Mutating a nanobody against an Achromobacter HPt domain-containing protein

The target is an HPt domain-containing protein from an unclassified Achromobacter: MDADEDSSAGSRDRRTRANVFPKAILVAMRQATDASCGVISRALITHDPEAIWRELHALCGGLLSLGSVELAELCKGLQHVLREEGIEVFAGLWPALRAELMETLDALPAAQDDDVSS

The starting nanobody, numbered sequentially along its chain, is: QVQLQESGGGLVQAGGSLRLSCAASGNTLSIYVTGWYRQAPGKERELVAGIRVLGRTDYADSVKGRFTISRDNAKNTVYLQMNSLKPEDTAVYYCAVSTNPRLRSGDDFDYWGQGTQVTVSS

Co-folded model of the target and the binder:
Amino acid sequence: MDADEDSSAGSRDRRTRANVFPKAILVAMRQATDASCGVISRALITHDPEAIWRELHALCGGLLSLGSVELAELCKGLQHVLREEGIEVFAGLWPALRAELMETLDALPAAQDDDVSS
Amino acid sequence: QVQLQESGGGLVQAGGSLRLSCAASGNTLSIYVTGWYRQAPGKERELVAGIRVLGRTDYADSVKGRFTISRDNAKNTVYLQMNSLKPEDTAVYYCAVSTNPRLRSGDDFDYWGQGTQVTVSS
Repeated sequence: MDADEDSSAGSRDRRTRANVFPKAILVAMRQATDASCGVISRALITHDPEAIWRELHALCGGLLSLGSVELAELCKGLQHVLREEGIEVFAGLWPALRAELMETLDALPAAQDDDVSS
Repeated sequence: QVQLQESGGGLVQAGGSLRLSCAASGNTLSIYVTGWYRQAPGKERELVAGIRVLGRTDYADSVKGRFTISRDNAKNTVYLQMNSLKPEDTAVYYCAVSTNPRLRSGDDFDYWGQGTQVTVSS
């Protein structure tokens, strides 16, 4: 699964690399995703499905703005599980869902640093 | 509780295609890890393809590029599209589900189908 990549402003540079991500973007994606997973884990302890929903919504938007439609779709999948199965089923699945999300992130293709001047 | 029924097996010539279906009842597949396994005569059961709860897929090296797993939540069904079939693909194919976060050997899965025979002639 490929995702769009470059950190440049969208309207100014329409020909971005669709199949790889700059390492700085991958770092930002991981930091945001880890932080949101922490919020979700805490909201599960307090039985607060609204907080989980809001956090997934915000993460989805953040991942889209960083260029990953694939990760954003996983966040929507998490919202779907929460909505359709409820917070108790979601809580039981959460370790597996978190792992699937993080493994997908870690599998995203990274841009390699190339020495363009020989 | 989940009941699984495979279909779509049969006899096909090498180079041909088959599509296996695994229809579930009793619970939704959308909350399970689903796998297709196969067992050829005299061999151990092996994972062919798996699809995780959020849709991440995995394939055995021997089928990558030829087989595709997919899930249709509205029909509560998982598919295995098998293209460019080889005689080595001849086996009984099983559908299995687990709530475990990772795909495992067949002995770790919670619910299994009865299996469907695929025979690829040369």

All structures and binding outcomes here are computational estimates, and none has been measured.

When V53->R + L54->N + P101->W is introduced into the starting design, predicted binding is greatly weakened. Originally, the binder's CDR2 loop sets V53 against target L97 and L54 among target L74, G77, L78, L97 and E100, while P101 in CDR3 meets target A96. The variant cannot be placed reliably. Polar asparagine probably suits the leucine-rich patch poorly, though the other mutations may contribute.

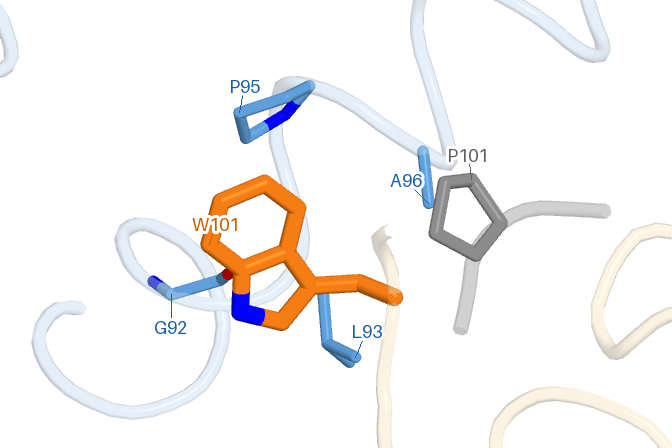
P101->W overlaid on the earlier pose near target L93 and A96, with the old side chain gray, the new one orange and target residues blue. These views use one predicted model apiece and draw its polar contacts as dashes; only those that persist from model to model count as bonds in the text.

Predicted engagement of the target by the R52->K + L54->G + G55->P variant wanes sharply, and no dependable pose emerges. Lysine keeps the charge that R52 uses in a salt bridge to target E103. Glycine, however, removes the leucine side chain, and proline restricts the backbone where G55 hydrogen-bonds to target E100.

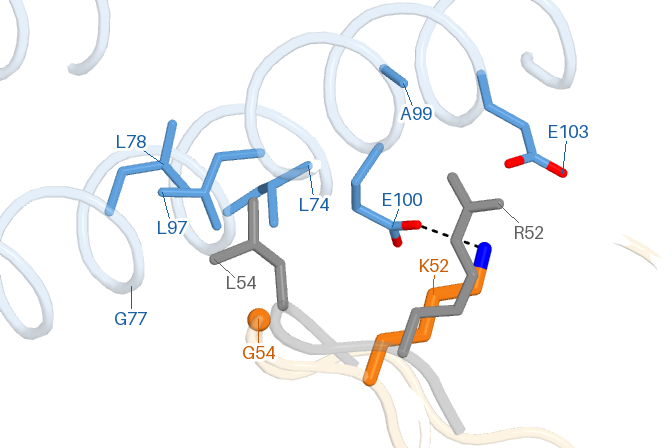
L54->G + R52->K beside target L74, L78, L97, E100 and E103.

V53->I + L54->S + F109->Y leaves the nanobody a much weaker predicted binder, with its position unresolved. F109 in CDR3 has no stable contact to lose, and isoleucine resembles valine, so suspicion falls on the small, polar serine facing the target's leucines.

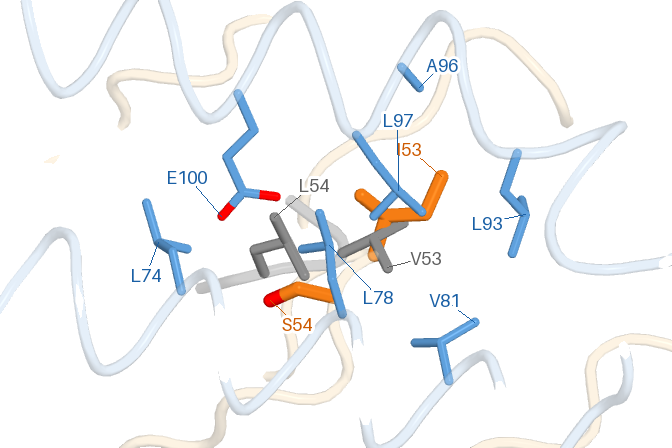
L54->S + V53->I near target L74, L78, L93 and L97.

Grafting S30->V + I31->K + R56->N onto the running best, still the starting design, greatly loosens its modelled grip. In CDR1, S30 only grazes target E85, while I31 rests against target E85 and L93. R56 in CDR2 lies along target E100 and hydrogen-bonds to it through the backbone. The new contacts are uncertain, but retaining L54 is evidently not enough.

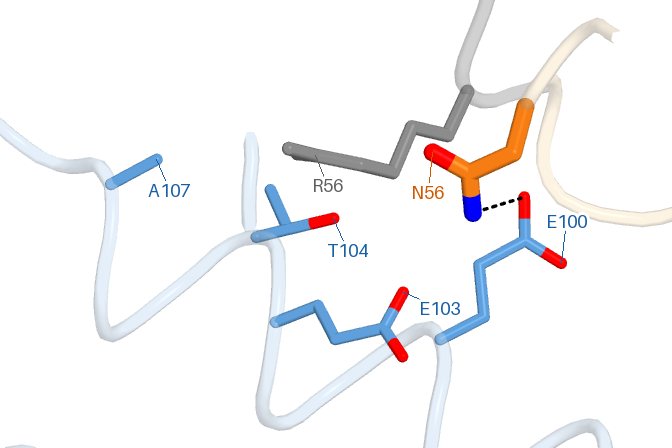
R56->N beside target E100, E103, T104 and A107.

If S30->P + V53->L + L54->I is introduced, binding is expected to weaken markedly. Both CDR2 side chains remain hydrophobic, yet the variant finds no convincing placement. The surface around target L97 may be sensitive to where a side chain branches, or proline may distort CDR1.

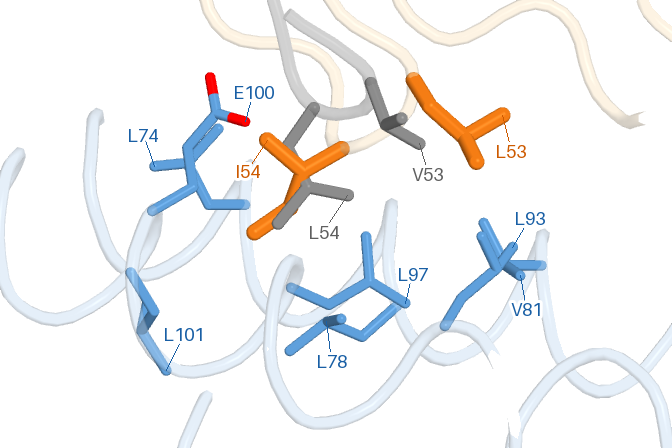
L54->I + V53->L among target L74, L78, V81 and L97.

The computed result for I31->D + L54->T + R56->K is far weaker binding, without a trustworthy pose. Aspartate would put a negative charge where I31 touches target E85, inviting repulsion. Threonine is shorter and more polar than the leucine that reaches target L74 and L78.

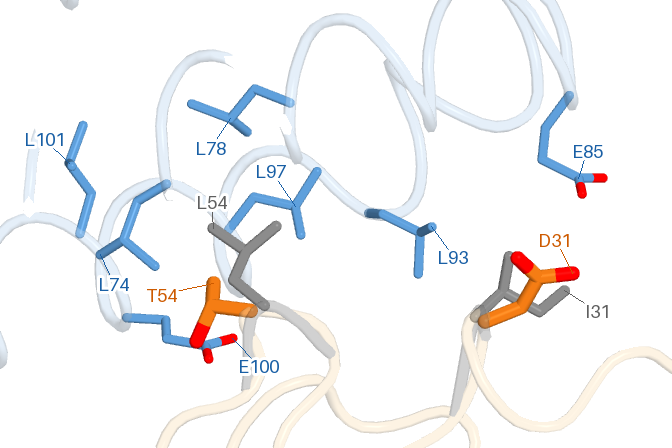
L54->T + I31->D overlaid on the earlier pose near target L74, L78, E85 and L93.

When S30->R + R52->K + V53->F is introduced, predicted binding is weakened, though less severely than in the preceding trials. R30 makes no lasting contact, and K52 keeps both the packing against target E100 and the salt bridge to target E103. F53 reaches target V81 and L93 as well as L97, but loses the backbone hydrogen bond to E100. The nanobody shifts: its Y32 meets target A96, while I31 leaves target E85 and L93, and L54 leaves target G77. The ring's added contacts may come at the expense of the surrounding fit.

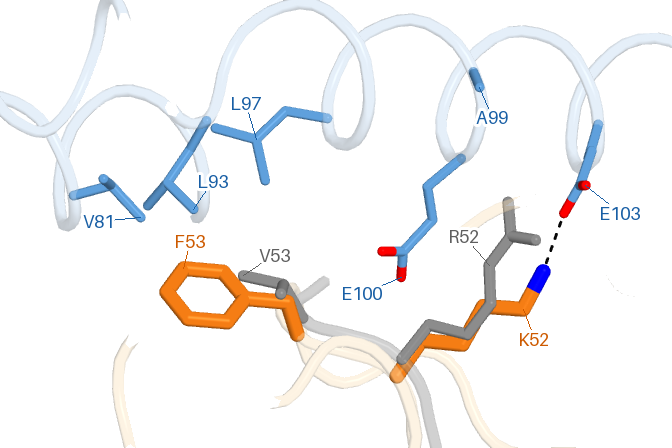
V53->F + R52->K with target V81, L93, L97, E100 and E103.

Modelled engagement by the V53->I + L54->V + R104->Y variant falls steeply, and its pose is unclear. R104 in CDR3 has no regular partner on the target beforehand. Valine keeps position 54 nonpolar but may be too short to span the patch that leucine covers.

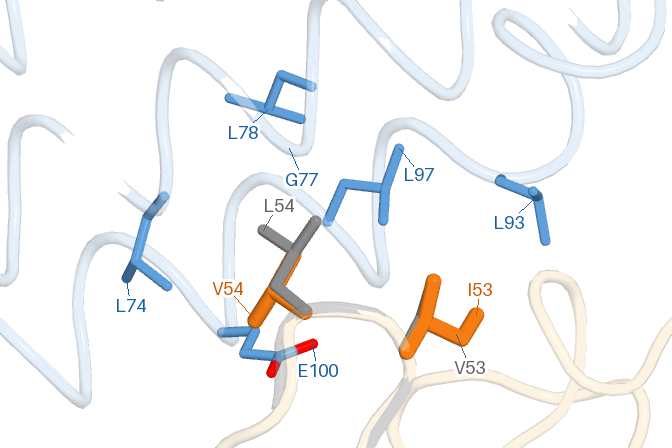
L54->V + V53->I overlaid on the earlier pose near target L74, G77, L78 and L97.

R52->N + L54->K + R56->M makes the nanobody a far weaker binder in the prediction, with no reliable placement. The mutations remove the arginines next to target E100 and E103 and put a charge where L54 meets the target's leucines. Either mismatch could be costly.

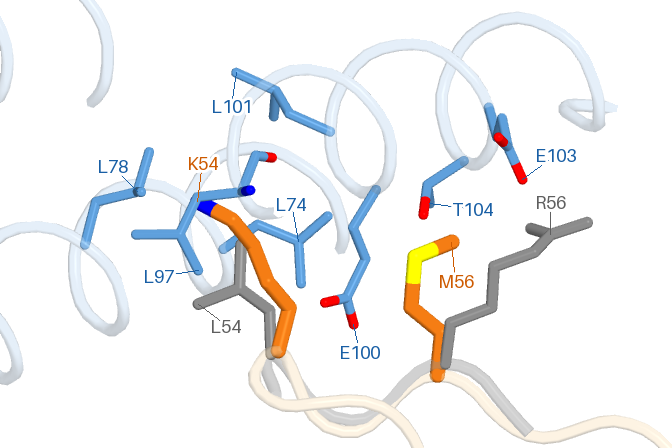
L54->K + R56->M overlaid on the earlier pose near target L74, L78, E100 and E103.

Grafting R52->S + G55->H + R56->P onto the running best loosens its predicted grip severely, leaving the new contacts undefined. Serine cannot reproduce the salt bridge to target E103. Histidine and proline both narrow the shapes available to a backbone that previously hydrogen-bonds to target E100.

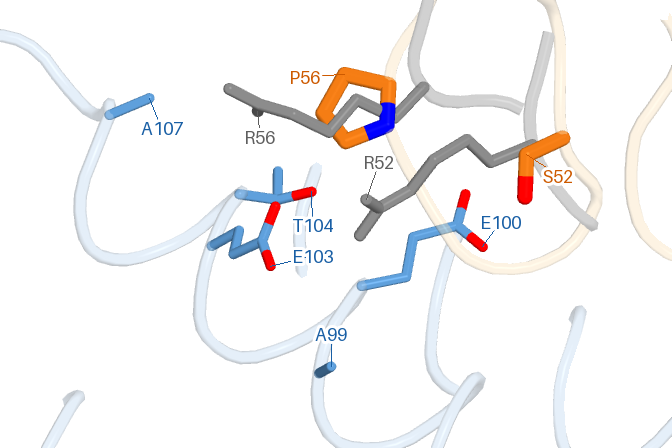
R56->P + R52->S overlaid on the earlier pose near target E100, E103 and T104.

If R52->Y + V53->Y + R56->L is introduced, binding is expected to become much weaker. No clear pose results. Neutral residues replace the arginines beside target E100 and E103, and a ring replaces the compact valine against target L97, suggesting lost charge pairing, crowding or both.

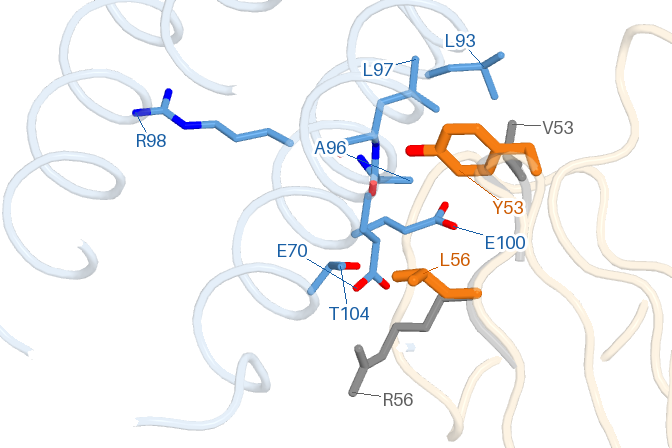
V53->Y + R56->L overlaid on the earlier pose near target L93, L97 and E100.

For I31->R + R52->Y + R56->Y, computation gives much weaker binding and no settled arrangement. Arginine at binder position 31 could in principle pair with target E85, but the tyrosines lack the charge that probably suits positions 52 and 56 to target E100 and E103.

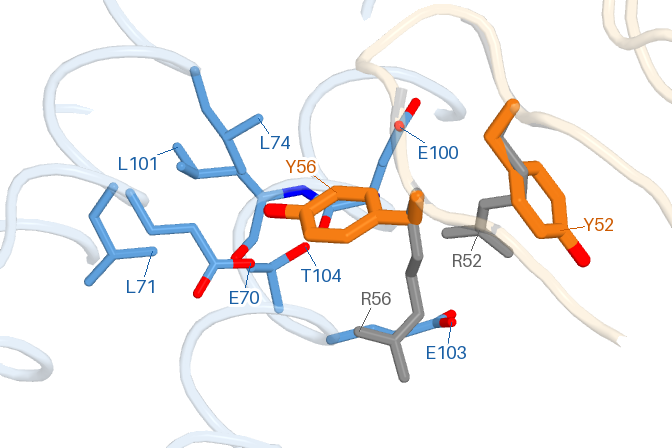
R56->Y + R52->Y overlaid on the earlier pose near target E100, E103 and T104.

When P101->G + L103->R + R104->Y is introduced, predicted binding is improved, and this variant replaces the starting design as the running best. The pose shifts. Where P101 rests on target A96, G101 only brushes target L93 and A96. Binder position 103, previously without a consistent contact, now forms a salt bridge to target E103, while Y104, like the arginine before it, has no steady partner. The new charge pair or a more flexible CDR3 may help, but the trial does not separate them.

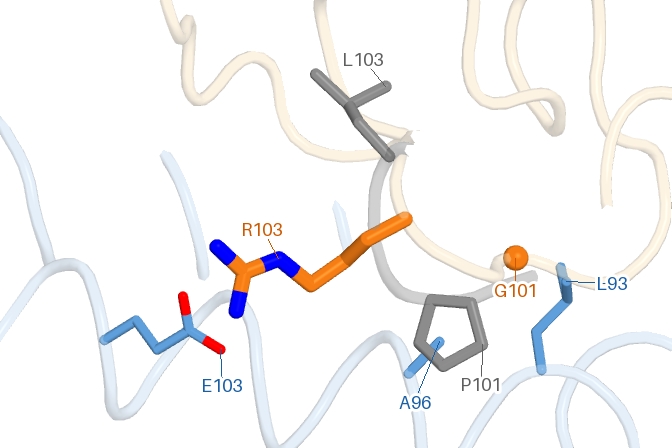
Binder P101->G + L103->R beside target L93, A96 and E103.

Predicted engagement by the L54->F + G55->H + R56->Y variant drops far below that of the running best, and no credible pose remains. All the replaced residues make backbone hydrogen bonds to target E100. A run of aromatic rings may be too bulky for this close approach.

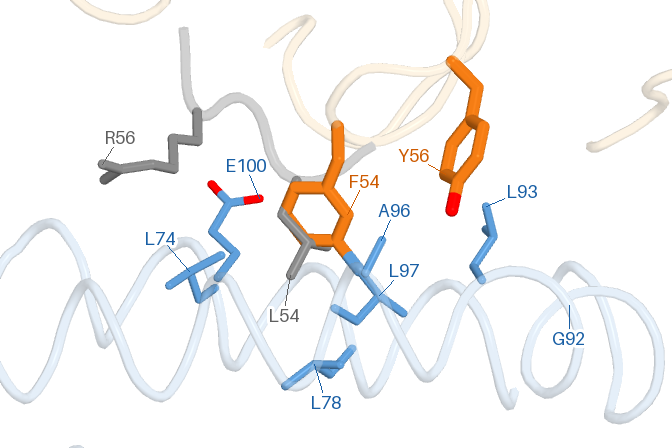
L54->F + R56->Y near target L74, L78, L97 and E100.

T28->S + V53->I + R103->I leaves the nanobody a stronger predicted binder, and all three mutations are carried forward. I53 keeps valine's contact with target L97 and its backbone hydrogen bond to target E100, perhaps filling the space better. In CDR1, S28 gives up threonine's glancing contact with target E85, and in CDR3, I103 loses the salt bridge to target E103. The contacts do not explain the gain, but that bridge appears dispensable.

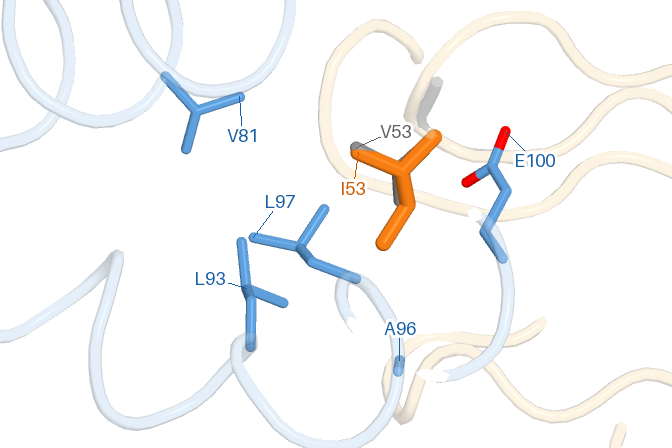
V53->I beside target V81, L93, L97 and E100.

Grafting I31->G + I53->K + L54->R onto the running best greatly loosens its computed grip, and the variant cannot be positioned with confidence. Glycine removes the side chain touching target E85. Lysine and arginine bring charges to the patch around target L78 and L97, where burying them is probably expensive.

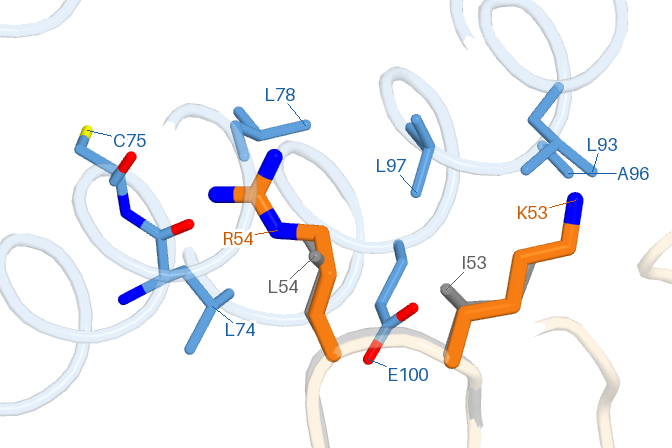
L54->R + I53->K overlaid on the earlier pose near target L74, L78, L97 and E100.

The best design overall carries T28->S + V53->I + P101->G + L103->I + R104->Y. It is predicted to bind far better than the start, with moderate confidence in the modelled interface. Its sequence is: QVQLQESGGGLVQAGGSLRLSCAASGNSLSIYVTGWYRQAPGKERELVAGIRILGRTDYADSVKGRFTISRDNAKNTVYLQMNSLKPEDTAVYYCAVSTNGRIYSGDDFDYWGQGTQVTVSS

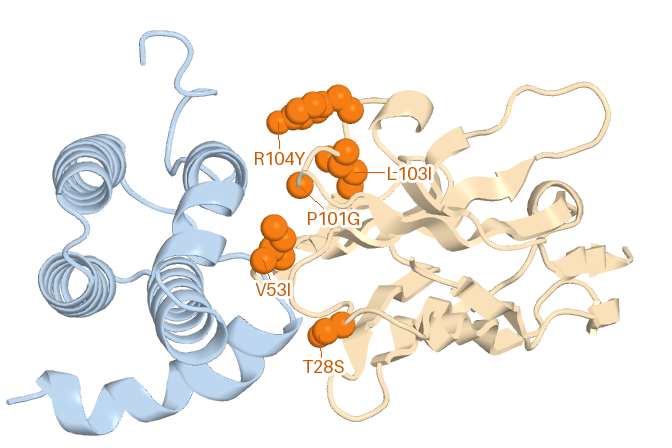
The whole final complex, with the target pale blue, the binder pale orange and side chains that differ from the start as orange spheres.

The predictions favor a binder whose CDR2 matches both the target's helical leucine patch and the glutamates beside it. Binder position 53 suits a compact, branched hydrophobe against target L97, with isoleucine in the best design. Position 54 suits leucine, lying among target L74, G77, L78 and L97. Every variant that replaces it fares far worse, although each carries other mutations too. On either side, positive charge appears useful: R52 forms a salt bridge to target E103, and R56 lies against target E100 and E103. Binder residues 53 to 56, including the small G55, make backbone hydrogen bonds to target E100. At the edges of the final interface, I31 touches target E85 and Y104 now hydrogen-bonds to target E103.

The same predictions argue against polar, charged or aromatic residues at binder positions 53 and 54, bulk or proline at 55, loss of positive charge at 52 and 56, and charge or glycine at 31. They favor keeping CDR2 nearly intact and making bolder changes in CDR3.